Scientist: The target is a polymerase nucleotidyl transferase domain-containing protein from Sphingomonadales.

Target sequence: MTRILEVFGFGSFFRGAKDAKDIDILLIHQSSDPASCRFAIECKAHFQHHLPNVDVVMLSKTEEAQKQFIAKSGALGLGTIASKDSRMQVSNMARLIIRRNEITTEVPSC

Starting nanobody, numbered sequentially like the target: QVQLVESGGGLVQAGGSLRLSCAASGALSSLNAVTWFRQAPGKEREFVAAVFMSSGSTTYLPSVKGRFTISRDNAKNTVYLQMSSLKPEDTAVYYCGGIRLAPGPPPGLYIYWGQGTQVTVSS

Structure prediction before any mutation:
Amino acid sequence: MTRILEVFGFGSFFRGAKDAKDIDILLIHQSSDPASCRFAIECKAHFQHHLPNVDVVMLSKTEEAQKQFIAKSGALGLGTIASKDSRMQVSNMARLIIRRNEITTEVPSC
Amino acid sequence: QVQLVESGGGLVQAGGSLRLSCAASGALSSLNAVTWFRQAPGKEREFVAAVFMSSGSTTYLPSVKGRFTISRDNAKNTVYLQMSSLKPEDTAVYYCGGIRLAPGPPPGLYIYWGQGTQVTVSS
């Protein structure tokens, strides 16, 4: 069975702050069965391996519905990780995240 | 490079409907996700809805779930936010943001923002 992990970014790094030191990642796994939890935990460990100073929050869809973390943090969707080839997918995603390039479209000032 | 332009805002009575558009200048399919935010005067920017381009998966702010629908049309390079049962508290400038995790050149994380479209809901 193929499982999907939804990946969001939150915090100042993803808002474009030049001096952001932490990379804040939210992982949403689809269910709370042991295989789904193990998949999310493995992906969390892979993100921690590839990203310096990463904070990883891990929630099931049910937990997110209760906590409203996405809304409260203003998280941005980054993509999904499938359980097939998850190690490679996390590695590829992490390599791109750490290279936050010049933002080509300016955000309106507050 | 991708540019995002919002349109479709306006003045509407409470209970009414609007459809916002987020038009991409490049291929919409090159984005990993598109997220709608809103910002009311004197308030911080608030998440509204997101869609993941590869899976079609969507996520909504609980207060808009069931009233707002995010969708996409790849042929038109546009993401839509269909808003119904609008309330005065939905009044805000609505922005779309896009994420691209590009393999190159150069590889990296790219974040794109639109300029915003005003939505005003009268009671």

Every structure and effect on binding here is computed, not measured.

Scientist: Is the I99F mutant predicted to bind more strongly than the starting nanobody?

Colleague: No, far more weakly. I99, in CDR3, rests against L76 and L78 on a target strand. Phenylalanine keeps both and adds target F14 and G77, so the rigid ring probably fits poorly despite touching more.

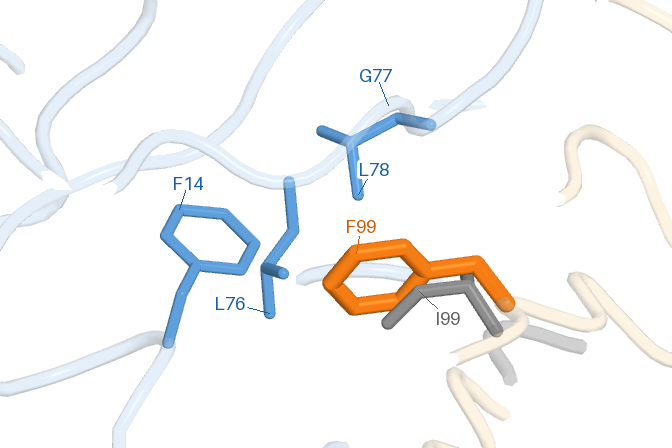
I99F beside target F14, L76, G77 and L78, with the old side chain gray, the new one orange and target residues blue. In every panel, a dashed line is a polar contact in that particular model; the text follows the consensus of the predictions, so the two can differ.

Scientist: Does T35V/I99M strengthen or weaken the modelled complex?

Colleague: It weakens it. In CDR1, valine packs against target L76, which threonine only grazes, and methionine keeps isoleucine's partners. But the binder shifts, and its S54 and S57 lose hydrogen bonds to target T80 and E6. Either replacement could be responsible.

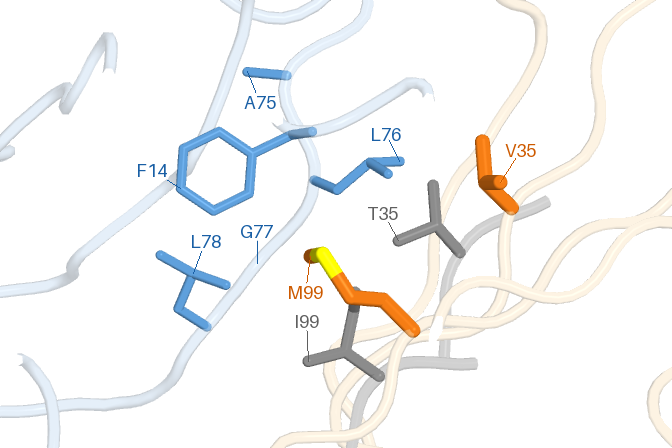
T35V/I99M near target L76, G77 and L78.

Scientist: Suppose F52A were present. Would you expect a poorer binder?

Colleague: No, about as good as before. F52, in CDR2, covers target E6, F8, G77, G79 and T80, while alanine has no lasting contact. The nanobody resettles and its N32 hydrogen-bonds to the backbone of target L78, which may compensate.

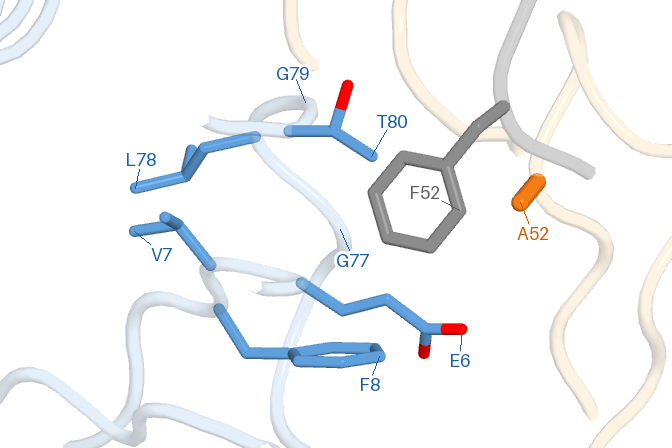
F52A with target E6, F8 and G77 to T80.

Scientist: And with S57D, does predicted binding drop?

Colleague: No, it holds steady. This CDR2 serine hydrogen-bonds to target E6, whereas aspartate puts a negative charge beside that glutamate. The binder's S54 also lets go of target T80, so these polar links seem to count for little.

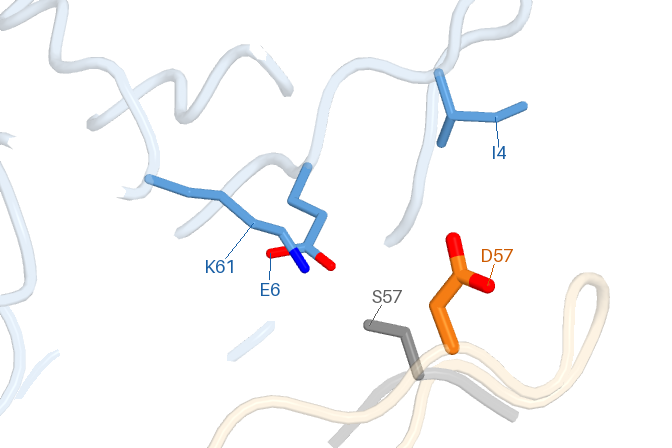
S57D near target I4, E6 and K61.

Scientist: Is T59L a stronger binder in the predictions?

Colleague: No, much weaker. T59, in CDR2, brushes target E6, F8 and I70. Leucine packs against F8, and the binder's S54 loses its bond to target T80. That same loss is tolerated with S57D, so the contacts don't explain this drop.

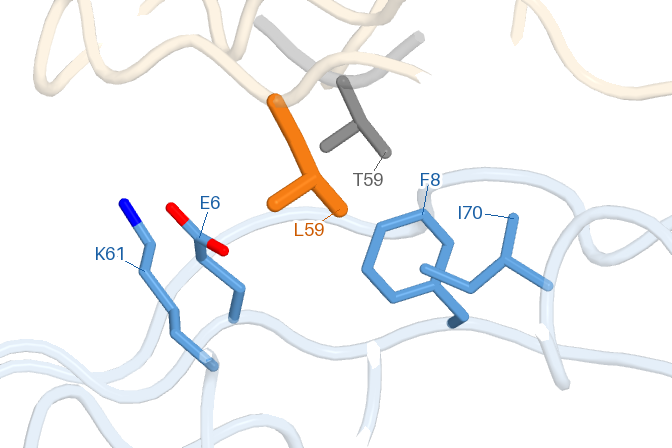
T59L among target E6, F8 and I70.

Scientist: Does S54Y/G108R strengthen or weaken the computed complex?

Colleague: Neither. In CDR2, tyrosine gives up serine's hydrogen bond to target T80. In CDR3, arginine lies against target R99 and N101, which glycine hardly reaches, and bonds to the R99 backbone. The binder's P107 and L109 lose backbone bonds to that loop, so gains and losses may cancel.

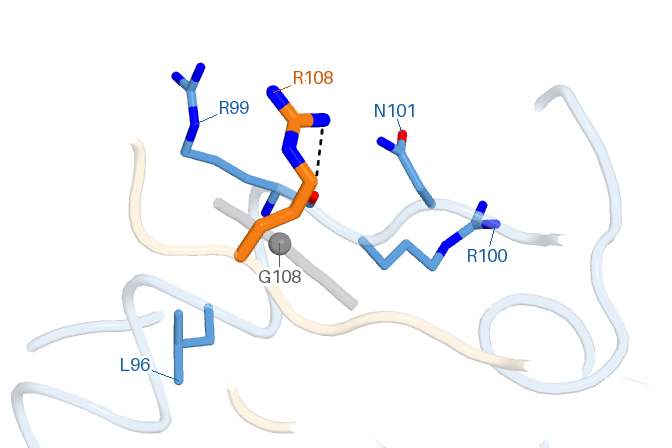
G108R beside target L96, R99, R100 and N101.

Scientist: Would A33S/I99L make the predicted binding poorer?

Colleague: No, better, and it becomes the current lead. In CDR1, serine keeps alanine's contact with target G77 and adds a hydrogen bond to its backbone. Leucine retains target L76 and L78, while the binder's N32 bonds to the L78 backbone and its L101 reaches target I97. Small polar groups suit exposed strand backbone, but I can't divide the credit between the replacements.

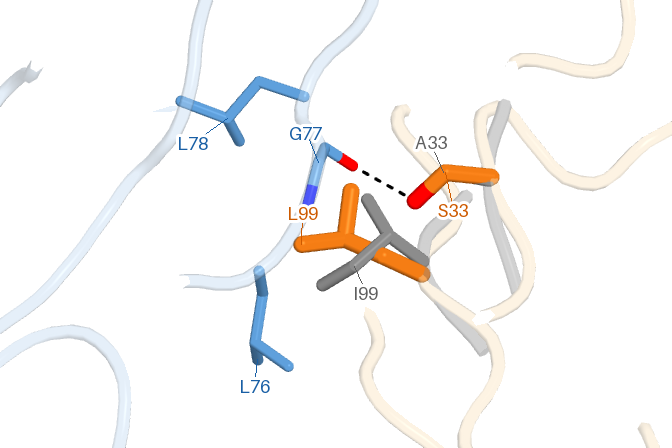
A33S/I99L along target L76, G77 and L78.

Scientist: Add S57R to the current lead. Does modelled binding drop?

Colleague: No, it stays level. Serine now only skims target E6, and arginine forms a salt bridge with it, though the binder's L101 loses target I97. Since neither charge helps or hurts, position 57 looks permissive.

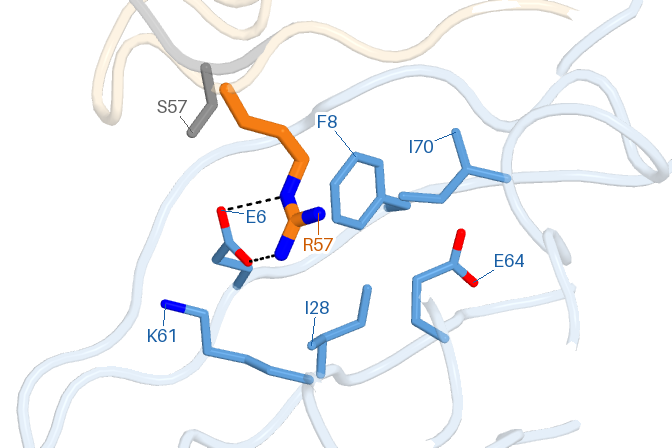
S57R near target E6, F8 and K61, with the old binder overlaid on the new pose.

Scientist: Is P105S expected to bind more strongly than the current lead?

Colleague: Yes, more strongly, so it is carried forward. Neither residue at this CDR3 position has a steady contact with the target, so contacts offer no explanation. Removing proline's backbone constraint might let the loop settle better.

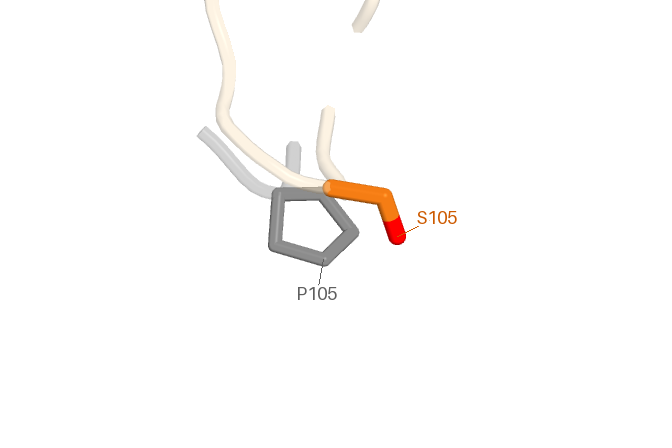
P105S, with no target residue close enough to draw.

Scientist: Does F52S/L99W strengthen or weaken the predicted complex?

Colleague: It weakens it greatly. Serine abandons phenylalanine's contacts on the target strands. Tryptophan bonds to the backbone of target F14 and keeps L76 but loses L78. The nanobody shifts, and its N32 and S33 lose their backbone partners. Given I99F and F52A, I suspect the tryptophan, though it isn't tested alone.

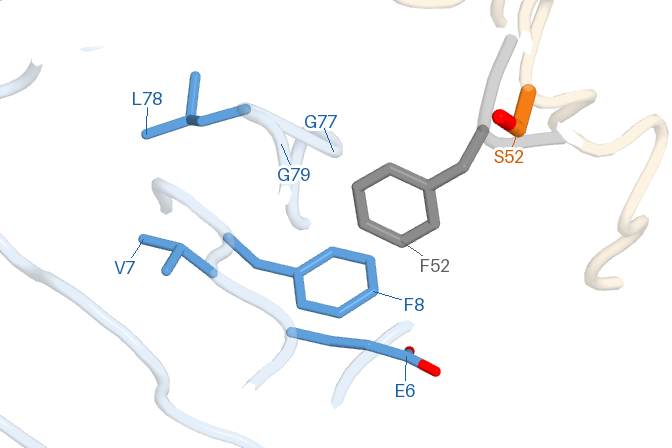
F52S with target E6, F8, G77 and G79.

Scientist: Suppose we had N32W/F52K. Would the modelled binder be poorer?

Colleague: Yes, far poorer. In CDR1, tryptophan lies against target L78 and G79 but loses asparagine's hydrogen bond to the L78 backbone. Lysine holds none of phenylalanine's contacts. The lost bond, the added bulk or the charge could each contribute.

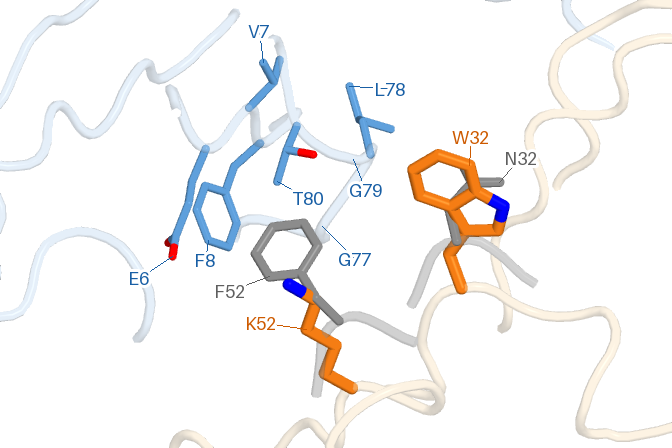
N32W/F52K with target E6, F8 and G77 to T80.

Scientist: What about P103S: does computed binding fall?

Colleague: No, it holds. Proline and serine at this CDR3 position both only graze target L96, so little changes at the interface. Removing a proline evidently doesn't help everywhere in this loop.

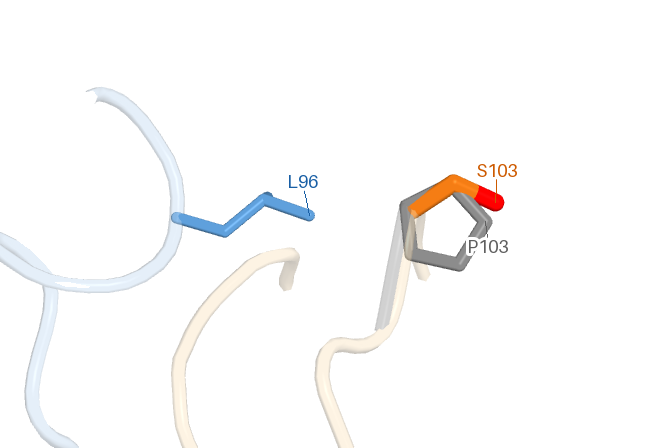
P103S near target L96.

Scientist: Is S33E predicted to be stronger than the current lead?

Colleague: No, far weaker. Glutamate keeps serine's bond to the backbone of target G77 and also touches L76. However, the binder's N32, F47 and F52 lose packing against target L78, I70 and E6, respectively. A longer side chain may pry its neighbours away.

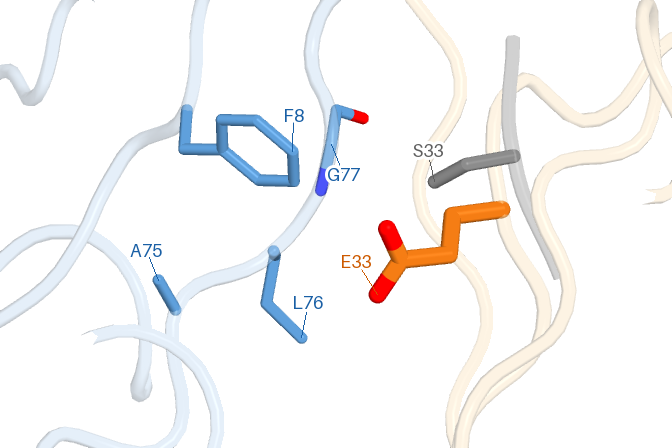
S33E beside target F8, L76 and G77.

Scientist: Does F52L strengthen or weaken the complex, as modelled?

Colleague: It strengthens it, giving a new current lead. Leucine keeps target E6, G77 and G79 but releases F8, and the binder's S54 and S55 gain hydrogen bonds to target T80 and E6. A medium hydrophobic side chain may let CDR2 sit more snugly than the ring does, while keeping packing that alanine lacks.

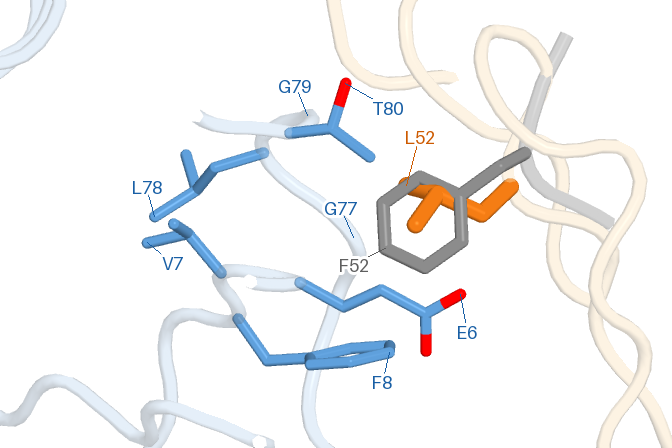
F52L with target E6, F8, G77, G79 and T80.

Scientist: With S54G added, would you expect a poorer binder?

Colleague: No, about the same. Glycine loses serine's bond to target T80, and the binder's S55 loses its bond to target E6, while L52 trades target G79 for F8. So those bonds are unlikely to be the whole reason for leucine's advantage.

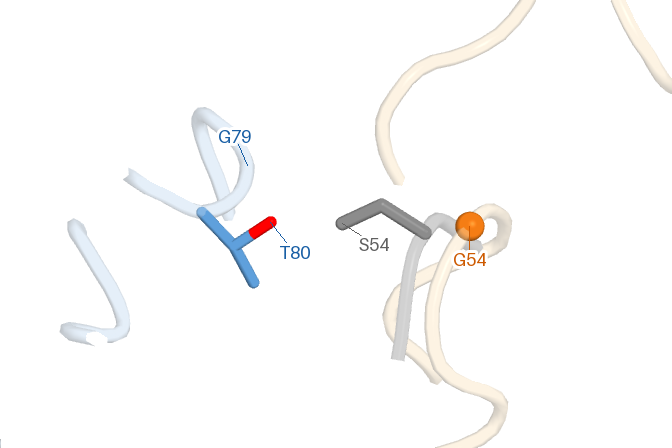
S54G near target G79 and T80.

Scientist: Consider S55R. Does predicted binding drop?

Colleague: No, it is essentially unchanged. This CDR2 serine hydrogen-bonds to target E6. Arginine lies against target I4 and T80 instead of pairing with the glutamate, and the binder's S54 bond to T80 disappears. This edge seems to accept several arrangements.

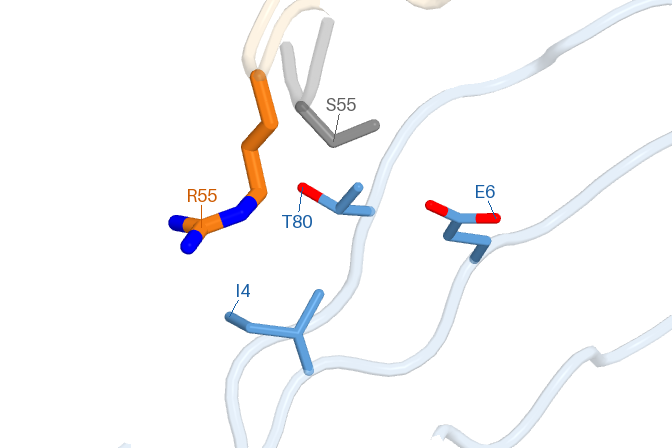
S55R near target I4, E6 and T80.

Scientist: Is Y110W computed to bind more strongly than the current lead?

Colleague: No, equivalently. Y110, in CDR3, rests on N101 and I103 in a target loop. Tryptophan keeps only N101, so the larger ring appears to be tolerated without adding anything.

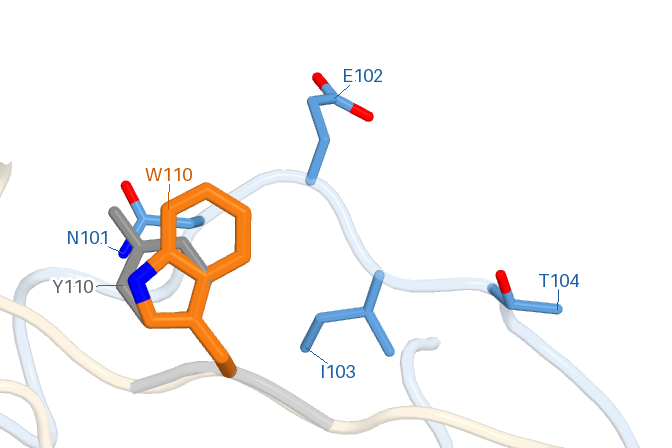
Y110W beside target N101 to T104.

Scientist: Does S33Q strengthen or weaken the predicted complex?

Colleague: It weakens it sharply. Like glutamate, glutamine keeps the bond to target G77's backbone and adds L76. The binder's F37 loses target G74 and its L52 loses target E6 and G79, although I111 gains backbone bonds elsewhere. Glutamine is neutral, so length looks a likelier problem than charge.

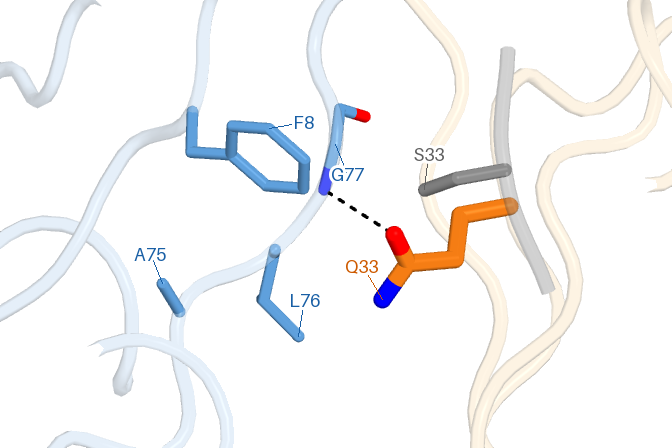
S33Q beside target F8, L76 and G77.

Scientist: Suppose Y112D were present. Would the modelled binding be poorer?

Colleague: No, about as good. This CDR3 tyrosine has no stable target contact and aspartate just brushes target T104, so the position seems peripheral.

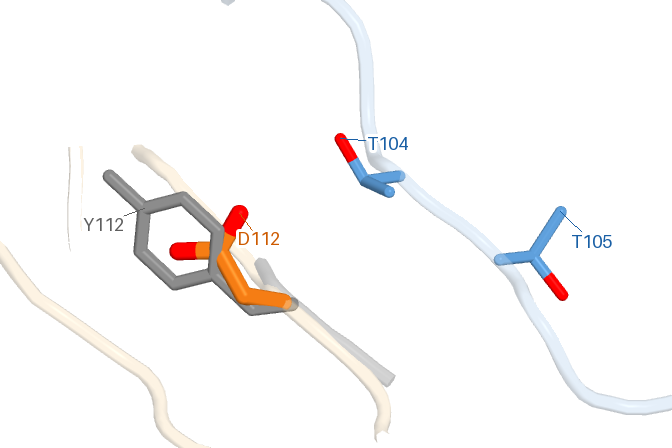
Y112D near target T104 and T105.

Scientist: Which design comes out best overall?

Colleague: A33S/F52L/I99L/P105S, with a confidently modelled interface and far better predicted binding than the start.

Its sequence is: QVQLVESGGGLVQAGGSLRLSCAASGALSSLNSVTWFRQAPGKEREFVAAVLMSSGSTTYLPSVKGRFTISRDNAKNTVYLQMSSLKPEDTAVYYCGGLRLAPGSPPGLYIYWGQGTQVTVSS

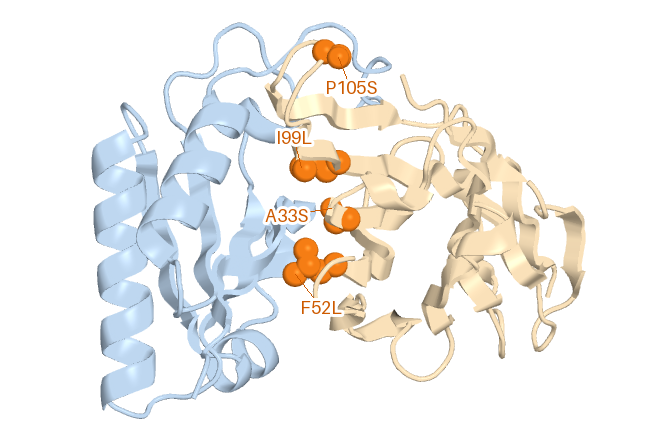
The whole final complex, with the target pale blue, the binder pale orange and the replaced side chains as orange spheres.

Scientist: So what does this target want from a binder?

Colleague: The predictions favor a close fit along the target strand from L76 to G79. Binder N32 and a small S33 hydrogen-bond to its backbone, with leucines packing at 52 and 99, though S33 and L99 are only introduced together. Framework F37 and F47 cover target L76 and I70. In CDR3, L101 meets the target helix at M93, L96 and I97, while L109 packs against target F14 and makes backbone bonds with L96, R99 and N101. Serine is favored over proline at binder position 105, for no clear reason.

They disfavor long side chains at binder position 33, aromatic rings at 99 and leucine at 59, along with the pairs T35V/I99M and N32W/F52K. Positions 54, 55, 57, 103, 108, 110 and 112 tolerate the replacements tried, without gain. Here, predicted binding seems to depend more on fit at the central strand than on extra contacts or charge pairing at the edge.